Mutations in a minibinder against a bacterial DUF4276 domain-containing protein

Target sequence: MSNIKIALIAEDDTDCDAIRKIVHRVLGAEVTTKKWASKGCGSLKKKLRAKLKSLSTQGCNIFIVVHDLDRNPKNASLNDERALRSELEELSSEIESLKKHICIPIEELEAWFWSDPEVIKYLGGKKGKAHPNPHEIKSPKEALIKLSAGENRKPRYSTNMNVELAERLNLDICYERCPSFENLLIFLRSL

Starting binder sequence: QLPPDARNAAGRPFTPAQAEIYARSGVRYLRKYGPGSPKYQRYAAQFSPEFQEAVRRRYEEERAA

A model of the two together, with the target as the first chain:
């Protein structure tokens, strides 16, 4: 694919911006991207089919759809990854499989940052301890907030830092520890 | 010895800094999981055959030392 233009689709802008950073680190800063954040609960699934068509018309030829797995709010159990993937595959069925990637971080994208000892040390100092299996962390975003607050001050972390953390992230460690990140990098490196 | 224009499986070249990172990771995977492991094979398949061979050679040289 000599003229790659990548559509980055996620639930919010900070996810899109973090993914854009990863894309540029892997493929080079010159790669053109177009982001779209659905915003709002359940909005991505409702709008995905139409938005993929719109982004195709705007010249995008590679599509990365990011949707956190999340938990069922009623019982705090992880949602069904297979069901979510199947739904997103159906909504994107008009896009060739080699031209799309469905990325489902477990429980949410912020789990990726928990893979890297240096990122976690940066946020939490001596108390920061990376996790060898970040998908096991409940509420990794809230855990980053709590980590960055320490004992004596308000949290430094908010999701607007995700671009900075994506820049700092050791892609190799995250690849090894996070299956959704591994699959994303394999897809990007195949381009 | 890394190829002077290290490439992924699709032929896209890496920067020398990226290539060094990928090679160190490949050696780490060979050491941790073994050359026949699915984990290493999946990792290596991202890169050109020439780069894969260079990584295996670095691994063998480090073992011999």
């Amino acid at each position: 694919m000599s003229n790659i233009k990548i559509a980055l689709i996620a639930e919010d802008d900070t996810d899109c911006d973090a993914i854009r950073k990863i894309v540029h680190r892997v493929l080079g800063a010159e790669v053109t991207t177009k982001k779209w954040a659905s915003k709002g609960c359940g909005s991505l699934k409702k709008k995905l089919r139409a938005k993929l068509k719109s982004l195709s018309t705007q010249g995008c030829n590679i599509f990365i759809v990011v949707h956190d797995l999340d938990r069922n709010p009623k019982n705090a159990s992880l949602n069904d990854e297979r069901a979510l993937r199947s739904e997103l595959e159906e909504l994107s069925s008009e896009i060739e499989s080699l031209k799309k990637h469905i990325c489902i971080p477990i429980e949410e994208l912020e789990a990726w940052f928990w893979s890297d000892p240096e990122v976690i040390k940066y946020l939490g100092g001596k108390k920061g301890k990376a996790h060898p299996n970040p998908h096991e962390i409940k509420s990794p975003k809230e855990a980053l907030i709590k980590l960055s607050a320490g004992e004596n001050r308000k949290p430094r972390y908010s999701t607007n830092m995700n671009v900075e953390l994506a820049e700092r992230l050791n892609l190799d460690i995250c690849y090894e520890r996070c299956p959704s990140f591994e699959n994303l990098l394999i897809f990007l490196r195949s381009l | 010895q890394l190829p002077p224009d290290a490439r992924n499986a699709a032929g896209r070249p890496f920067t020398p800094a990226q290539a060094e990172i990928y090679a160190r990771s490949g050696v780490r995977y060979l050491r941790k999981y073994g050359p026949g492991s699915p984990k290493y094979q999946r990792y290596a398949a991202q890169f050109s055959p020439e780069f894969q061979e260079a990584v295996r050679r670095r691994y063998e040289e480090e073992r011999a030392a």

The site is mostly helical. It includes the target's acidic Asp172, Glu176 and Glu182, along with Tyr175, Ile186 and Arg189, and extends to Arg25, Val26 and both ends of the target chain. The 65-residue binder meets it mainly with two helices. All structures and binding changes here are computed, not measured. Each trial mutates the working design, meaning the best so far, and is compared with it.

1. The binder with tyrosine 22 to methionine and arginine 42 to isoleucine should bind far less avidly than the starting design, and is not kept. Tyr22, in the first helix, rests against target Arg189. Arg42, in the second, forms a salt bridge with target Glu182 and leans on Ile186. The variant has no reliable placement on the target, and losing either the aromatic ring or the positive charge could be responsible.

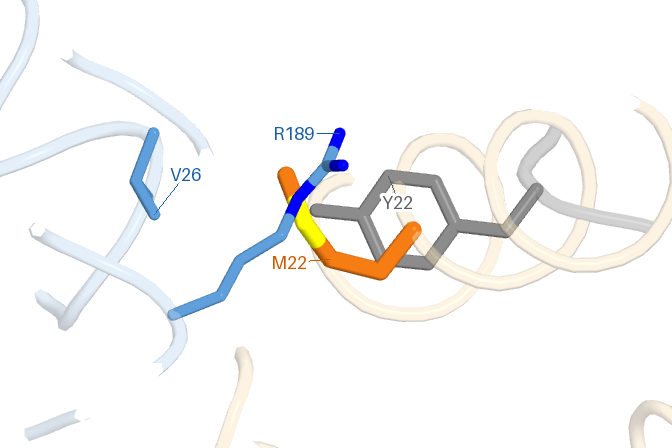
Tyrosine 22 to methionine near target Val26 and Arg189, with the old side chain gray, the new one orange and target residues blue. Dashes in these pictures mark polar contacts in a single prediction; the text counts only contacts that most of the models share.

2. Applied to the working design, glutamine 18 to methionine with phenylalanine 47 to histidine is predicted to strongly disfavor binding. Gln18, in the first helix, hydrogen-bonds to the backbone of target Arg25, while the loop residue Phe47 only grazes target Arg189. Methionine lacks the amide for that bond, but the two mutations cannot be judged separately. The variant's docking is uncertain, and it is dropped.

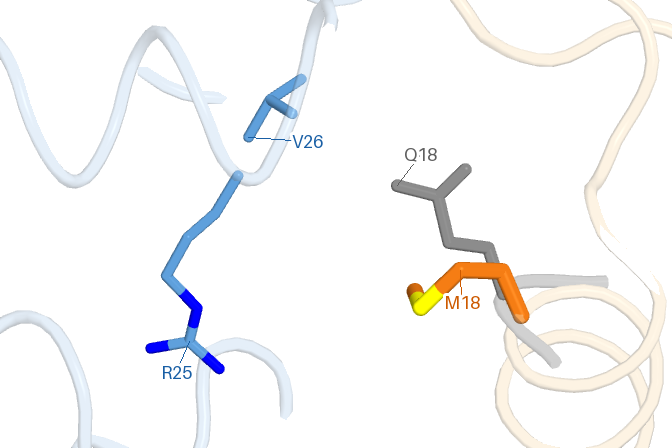
Glutamine 18 to methionine, overlaid on the working design's pose, with target Arg25 and Val26.

3. In the variant with lysine 39 to arginine and glutamine 46 to asparagine, the modelled hold on the target is much weaker. Both positions are in the second helix. Lys39 brushes target Glu176 and Glu182, whereas Gln46 hydrogen-bonds to target Tyr175 and Arg189 and nestles against them and Ile186. Asparagine is one carbon shorter and may not reach these partners. No dependable pose emerges, and neither mutation is kept.

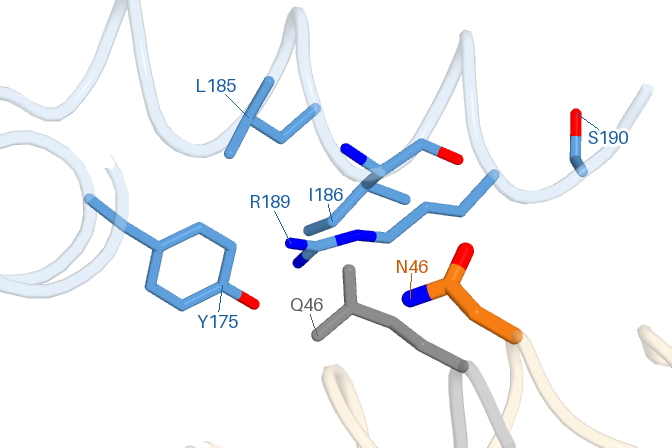
Glutamine 46 to asparagine among target Tyr175, Ile186 and Arg189.

4. With alanine 17 to glutamate and glycine 36 to aspartate, the predicted association improves. Neither position 17, in the first helix, nor position 36, in a loop, touches the target consistently before or after. Elsewhere, binder Tyr29 stops resting on target Tyr175. The contacts do not explain the gain. Both mutations enter the working design.

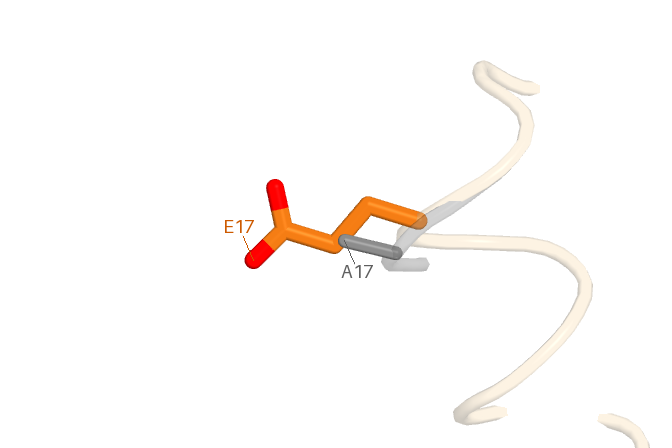
Alanine 17 to glutamate, with no target residue near enough to draw.

5. Arginine 12 to methionine with isoleucine 21 to lysine is expected to bind far worse. In the working design, the loop residue Arg12 lies against target Met1 and hydrogen-bonds to the backbone of Leu191. Ile21, in the first helix, just reaches target Asp172. Methionine keeps a long chain but loses arginine's hydrogen-bond donors, which may matter, although Lys21 could also contribute. The variant has no clear binding position and is set aside.

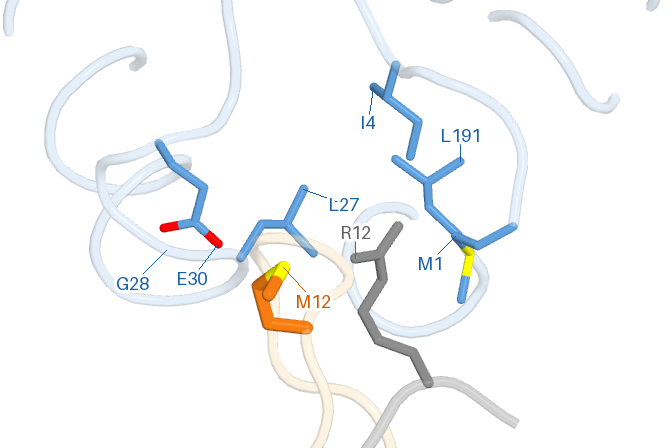
Arginine 12 to methionine, overlaid on the working design's pose, near target Met1, Ile4 and Leu191.

6. A variant with alanine 10 to methionine and arginine 12 to methionine is built from the working design. It is predicted to be much the weaker binder, and is discarded. The loop residue Ala10 skims target Ser190 and Leu191, so a larger side chain might crowd them. Again no pose is trustworthy. Sharing Met12 with trial 5 casts suspicion on that mutation without isolating it.

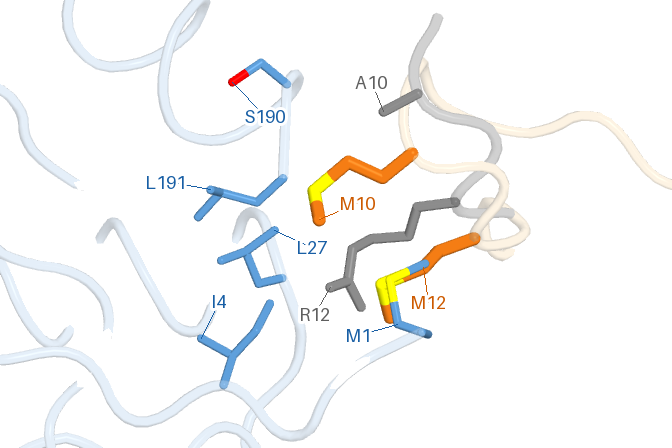
Methionines replacing alanine 10 and arginine 12, overlaid on the working design's pose, near target Met1, Ser190 and Leu191.

7. The binder with lysine 32 to arginine and arginine 42 to lysine should bind far less avidly. Lys32, in the first helix, pairs with target Glu176. Arg42 bridges to target Glu182, hydrogen-bonds to Asn183 and lies along Ile186. Both mutations preserve charge, yet the variant cannot be placed with confidence and is not kept. Shape probably matters at one position or both, since arginine's flat guanidinium can engage several partners in ways lysine's amine cannot.

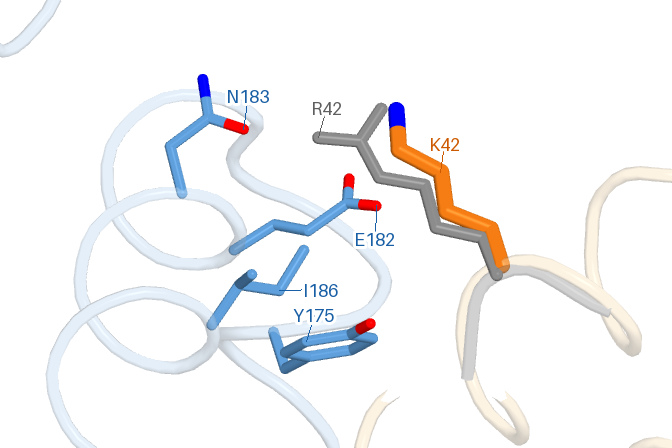
Arginine 42 to lysine, overlaid on the working design's pose, with target Glu182, Asn183 and Ile186.

8. Applied together, lysine 39 to arginine and arginine 42 to histidine strongly disfavor binding in the prediction. Lys39 has only a glancing contact with target Glu176. Histidine is shorter than arginine and mostly uncharged, so it is a poor candidate for the bridge to target Glu182. The pose is unresolved and the variant is dropped. Isoleucine, lysine and histidine at 42 all accompany large losses, though always alongside another mutation.

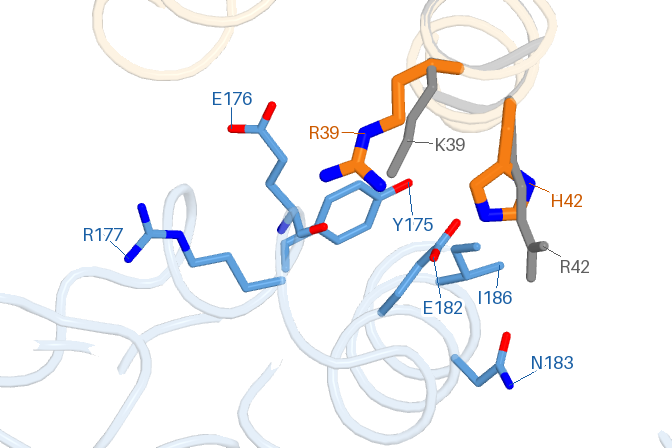
Arginine 42 to histidine and lysine 39 to arginine, overlaid on the working design's pose, near target Glu176, Glu182 and Ile186.

9. In the variant with glutamine 18 to aspartate and lysine 32 to isoleucine, the computed hold is much weaker. Gln18 hydrogen-bonds to the backbone of target Arg25 and Val26. Aspartate, like methionine in trial 2, has no side-chain donor to offer a backbone carbonyl, and isoleucine cannot pair with target Glu176. Either loss could account for the uncertain docking, and both mutations are left behind.

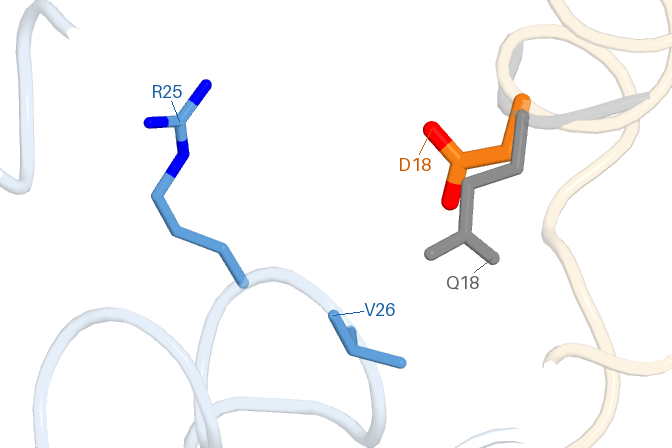
Glutamine 18 to aspartate, overlaid on the working design's pose, with target Arg25 and Val26.

10. With tyrosine 22 to aspartate and tyrosine 29 to arginine, the predicted association deteriorates sharply. These first-helix rings rest on target Arg189 and Glu176, respectively. Each new charge is opposite to that of its target neighbor, yet no convincing pose results. This trial alone cannot say which mutation is costly, and the working design stays as it is.

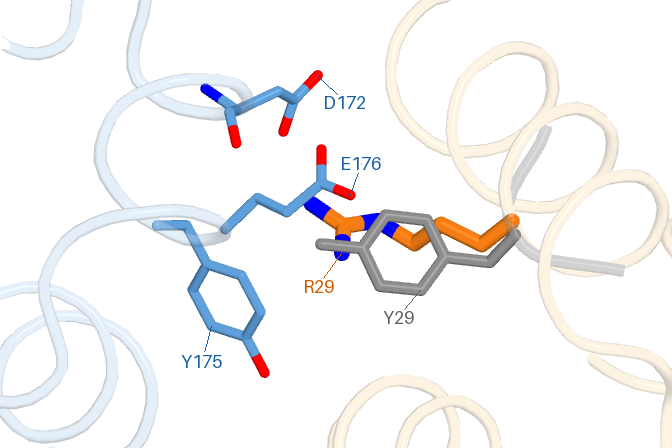
Tyrosine 29 to arginine, overlaid on the working design's pose, with target Asp172, Tyr175 and Glu176.

11. Alanine 9 to lysine is expected to bind far worse, and is not kept. This loop position makes no lasting contact with the target as either residue, so the contacts leave the loss unexplained.

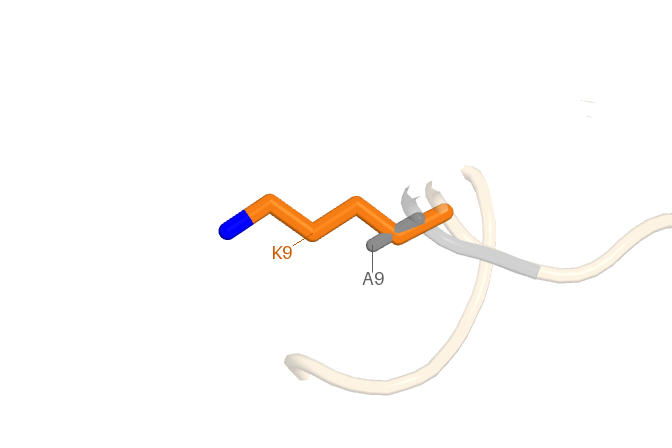
Alanine 9 to lysine, with no target residue within drawing range.

12. A variant with tyrosine 29 to arginine alone is built from the working design. It is predicted to be the stronger binder, and becomes the working design. Where Tyr29 merely rests on target Glu176, Arg29 forms salt bridges with Asp172 and Glu176 and lies against Tyr175. Binder Arg28 switches its own bridge from target Glu176 to Asp172. A long cationic side chain apparently suits this acidic patch. The result also points to Asp22 as the liability in trial 10, perhaps because it lacks a ring to lay against target Arg189.

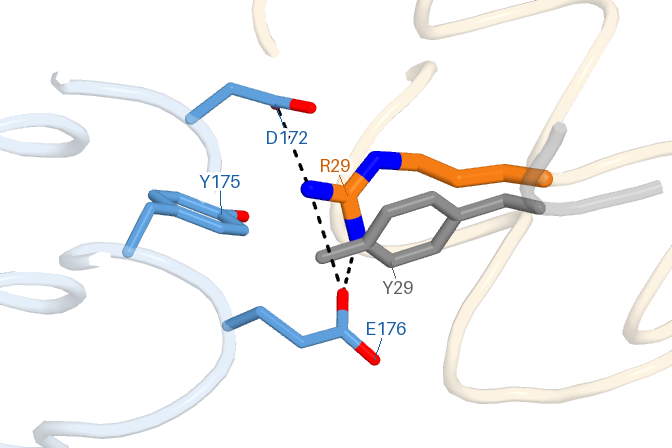
Tyrosine 29 to arginine beside target Asp172, Tyr175 and Glu176.

13. The binder with arginine 12 to glutamate should bind far less avidly. Arg12 hydrogen-bonds to the backbone of target Leu191, the last residue of the chain shown. Glutamate reverses the charge and, like methionine, cannot donate that bond. The variant has no settled pose and is dropped. As a single mutation, it shows directly that the prediction is sensitive to position 12.

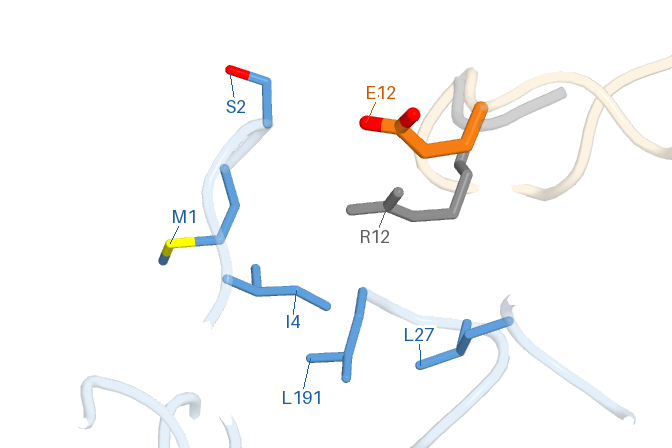
Arginine 12 to glutamate, overlaid on the working design's pose, near target Met1, Ser2 and Leu191.

14. Applied to the working design that now carries Arg29, alanine 9 to lysine is again predicted to strongly disfavor binding. Ala9 lightly touches target Arg189, while Lys9 finds no stable partner. Binder Arg29 loses its bridge to target Glu176, and Arg28 gains one. Trial 11 shows a similar loss without this exchange, so an unfavorable charge near target Arg189 or a disturbed loop may be the common cause. Ala9 stays.

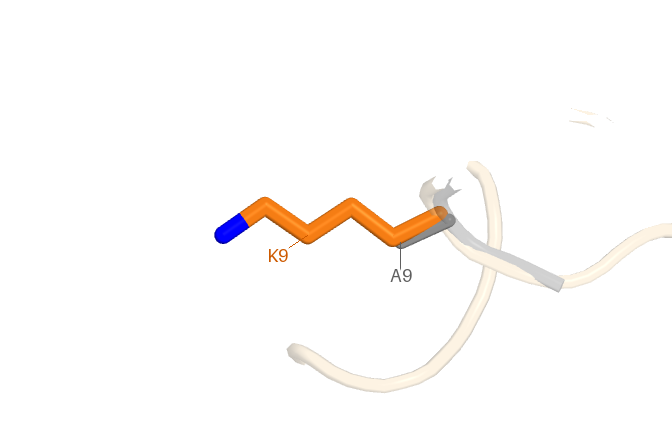
Alanine 9 to lysine, with no target residue close enough to show.

15. In the variant with arginine 12 to tryptophan and glutamine 46 to glutamate, the modelled hold is much weaker. A bulky, neutral ring replaces the flexible cation that reaches target Leu191. Glutamate matches the length of Gln46 but lacks its amide donor, which may upset the bonding with target Tyr175 and Arg189. The two effects are inseparable, the docking is unreliable, and neither mutation is kept.

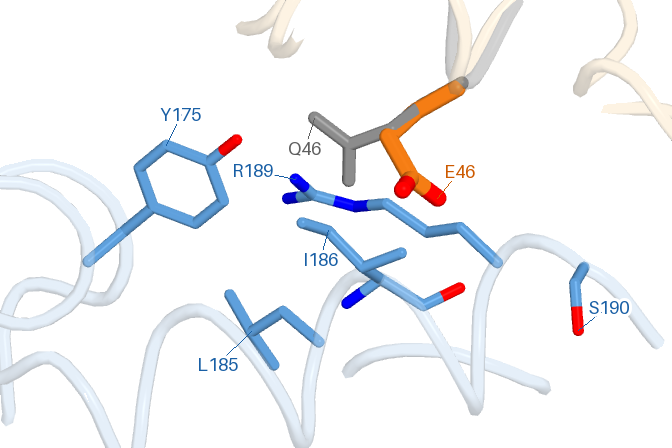
Glutamine 46 to glutamate, overlaid on the working design's pose, with target Tyr175, Ile186 and Arg189.

16. With proline 4 to arginine and isoleucine 21 to serine, the predicted association improves. Position 4 is in a loop and position 21 in the first helix, and neither holds a contact with the target before or after. Any benefit is presumably indirect and cannot be assigned to one mutation. Both are carried forward.

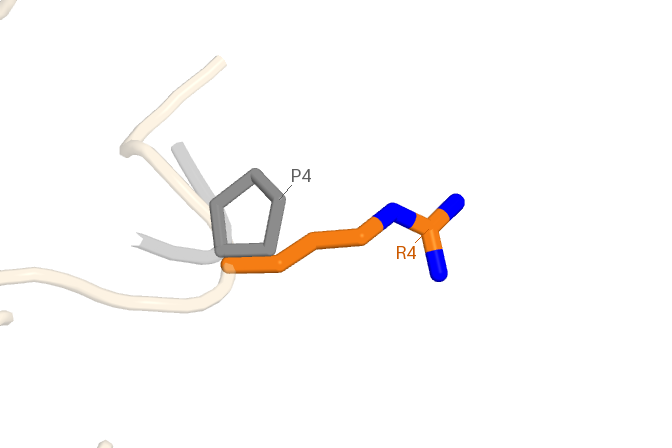
Proline 4 to arginine, with no target residue near enough to draw.

17. Leucine 2 to isoleucine with alanine 9 to lysine is expected to bind worse. Loop position 2 has no regular target contact as either residue, and Lys9 again gives up the faint touch of Ala9 on target Arg189. The loss agrees in direction with trials 11 and 14, though the part played by Ile2 is unknown. Neither mutation is kept.

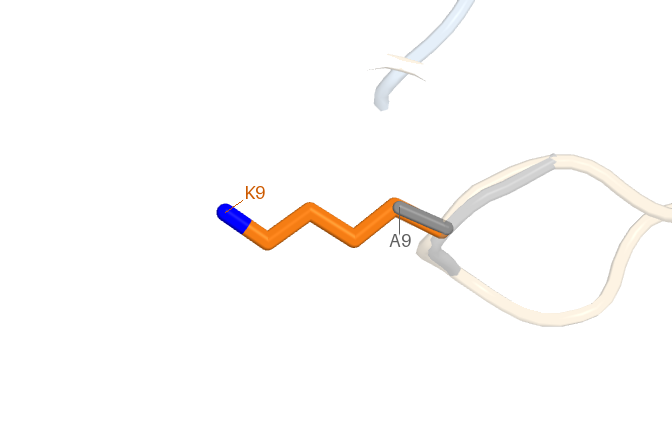
Alanine 9 to lysine, shown without target residues because none is nearby.

The best design is that of trial 16, which carries Arg4, Glu17, Ser21, Arg29 and Asp36. It is predicted to bind far better than the start, with a confidently modelled interface.

Final binder sequence: QLPRDARNAAGRPFTPEQAESYARSGVRRLRKYGPDSPKYQRYAAQFSPEFQEAVRRRYEEERAA

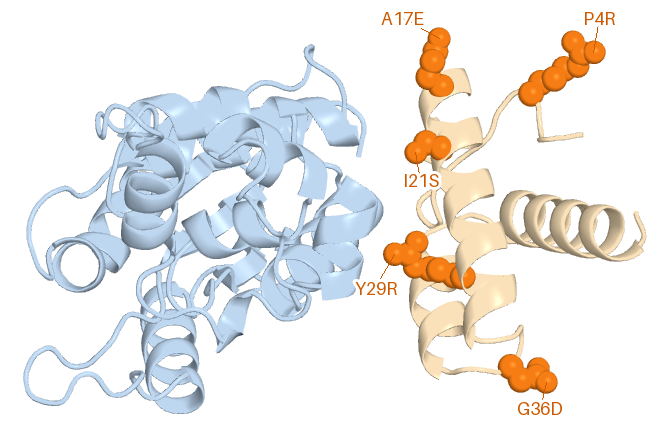
The final complex, with the target pale blue, the binder pale orange and side chains that differ from the start as orange spheres.

Against this target, the predictions favor positive and hydrogen-bonding side chains along the acidic patch. In the final design, binder Arg28 and Arg29 bridge to target Asp172, which also hydrogen-bonds to binder Ser25, while binder Tyr33 bonds to target Glu176. Arginine at 29 is the only gain traced to a single mutation. Binder Arg42 engages target Glu182, Asn183 and Ile186.

Around target Tyr175 and Arg189, the predictions favor aromatic rings and amides: binder Tyr43 rests on the former, Tyr22 and Asn8 on the latter, and Gln46 bonds to both. The target's exposed backbone appears to need hydrogen-bond donors, with binder Gln18 reaching Arg25 and Val26, and binder Arg12 reaching Met1 and Leu191.

On the binder, the predictions argue most directly against lysine at 9, glutamate at 12 and, by comparison of trials, aspartate at 22. They also discourage replacing Gln18, Arg42 or Gln46, even with similar residues, although that evidence comes only from paired mutations.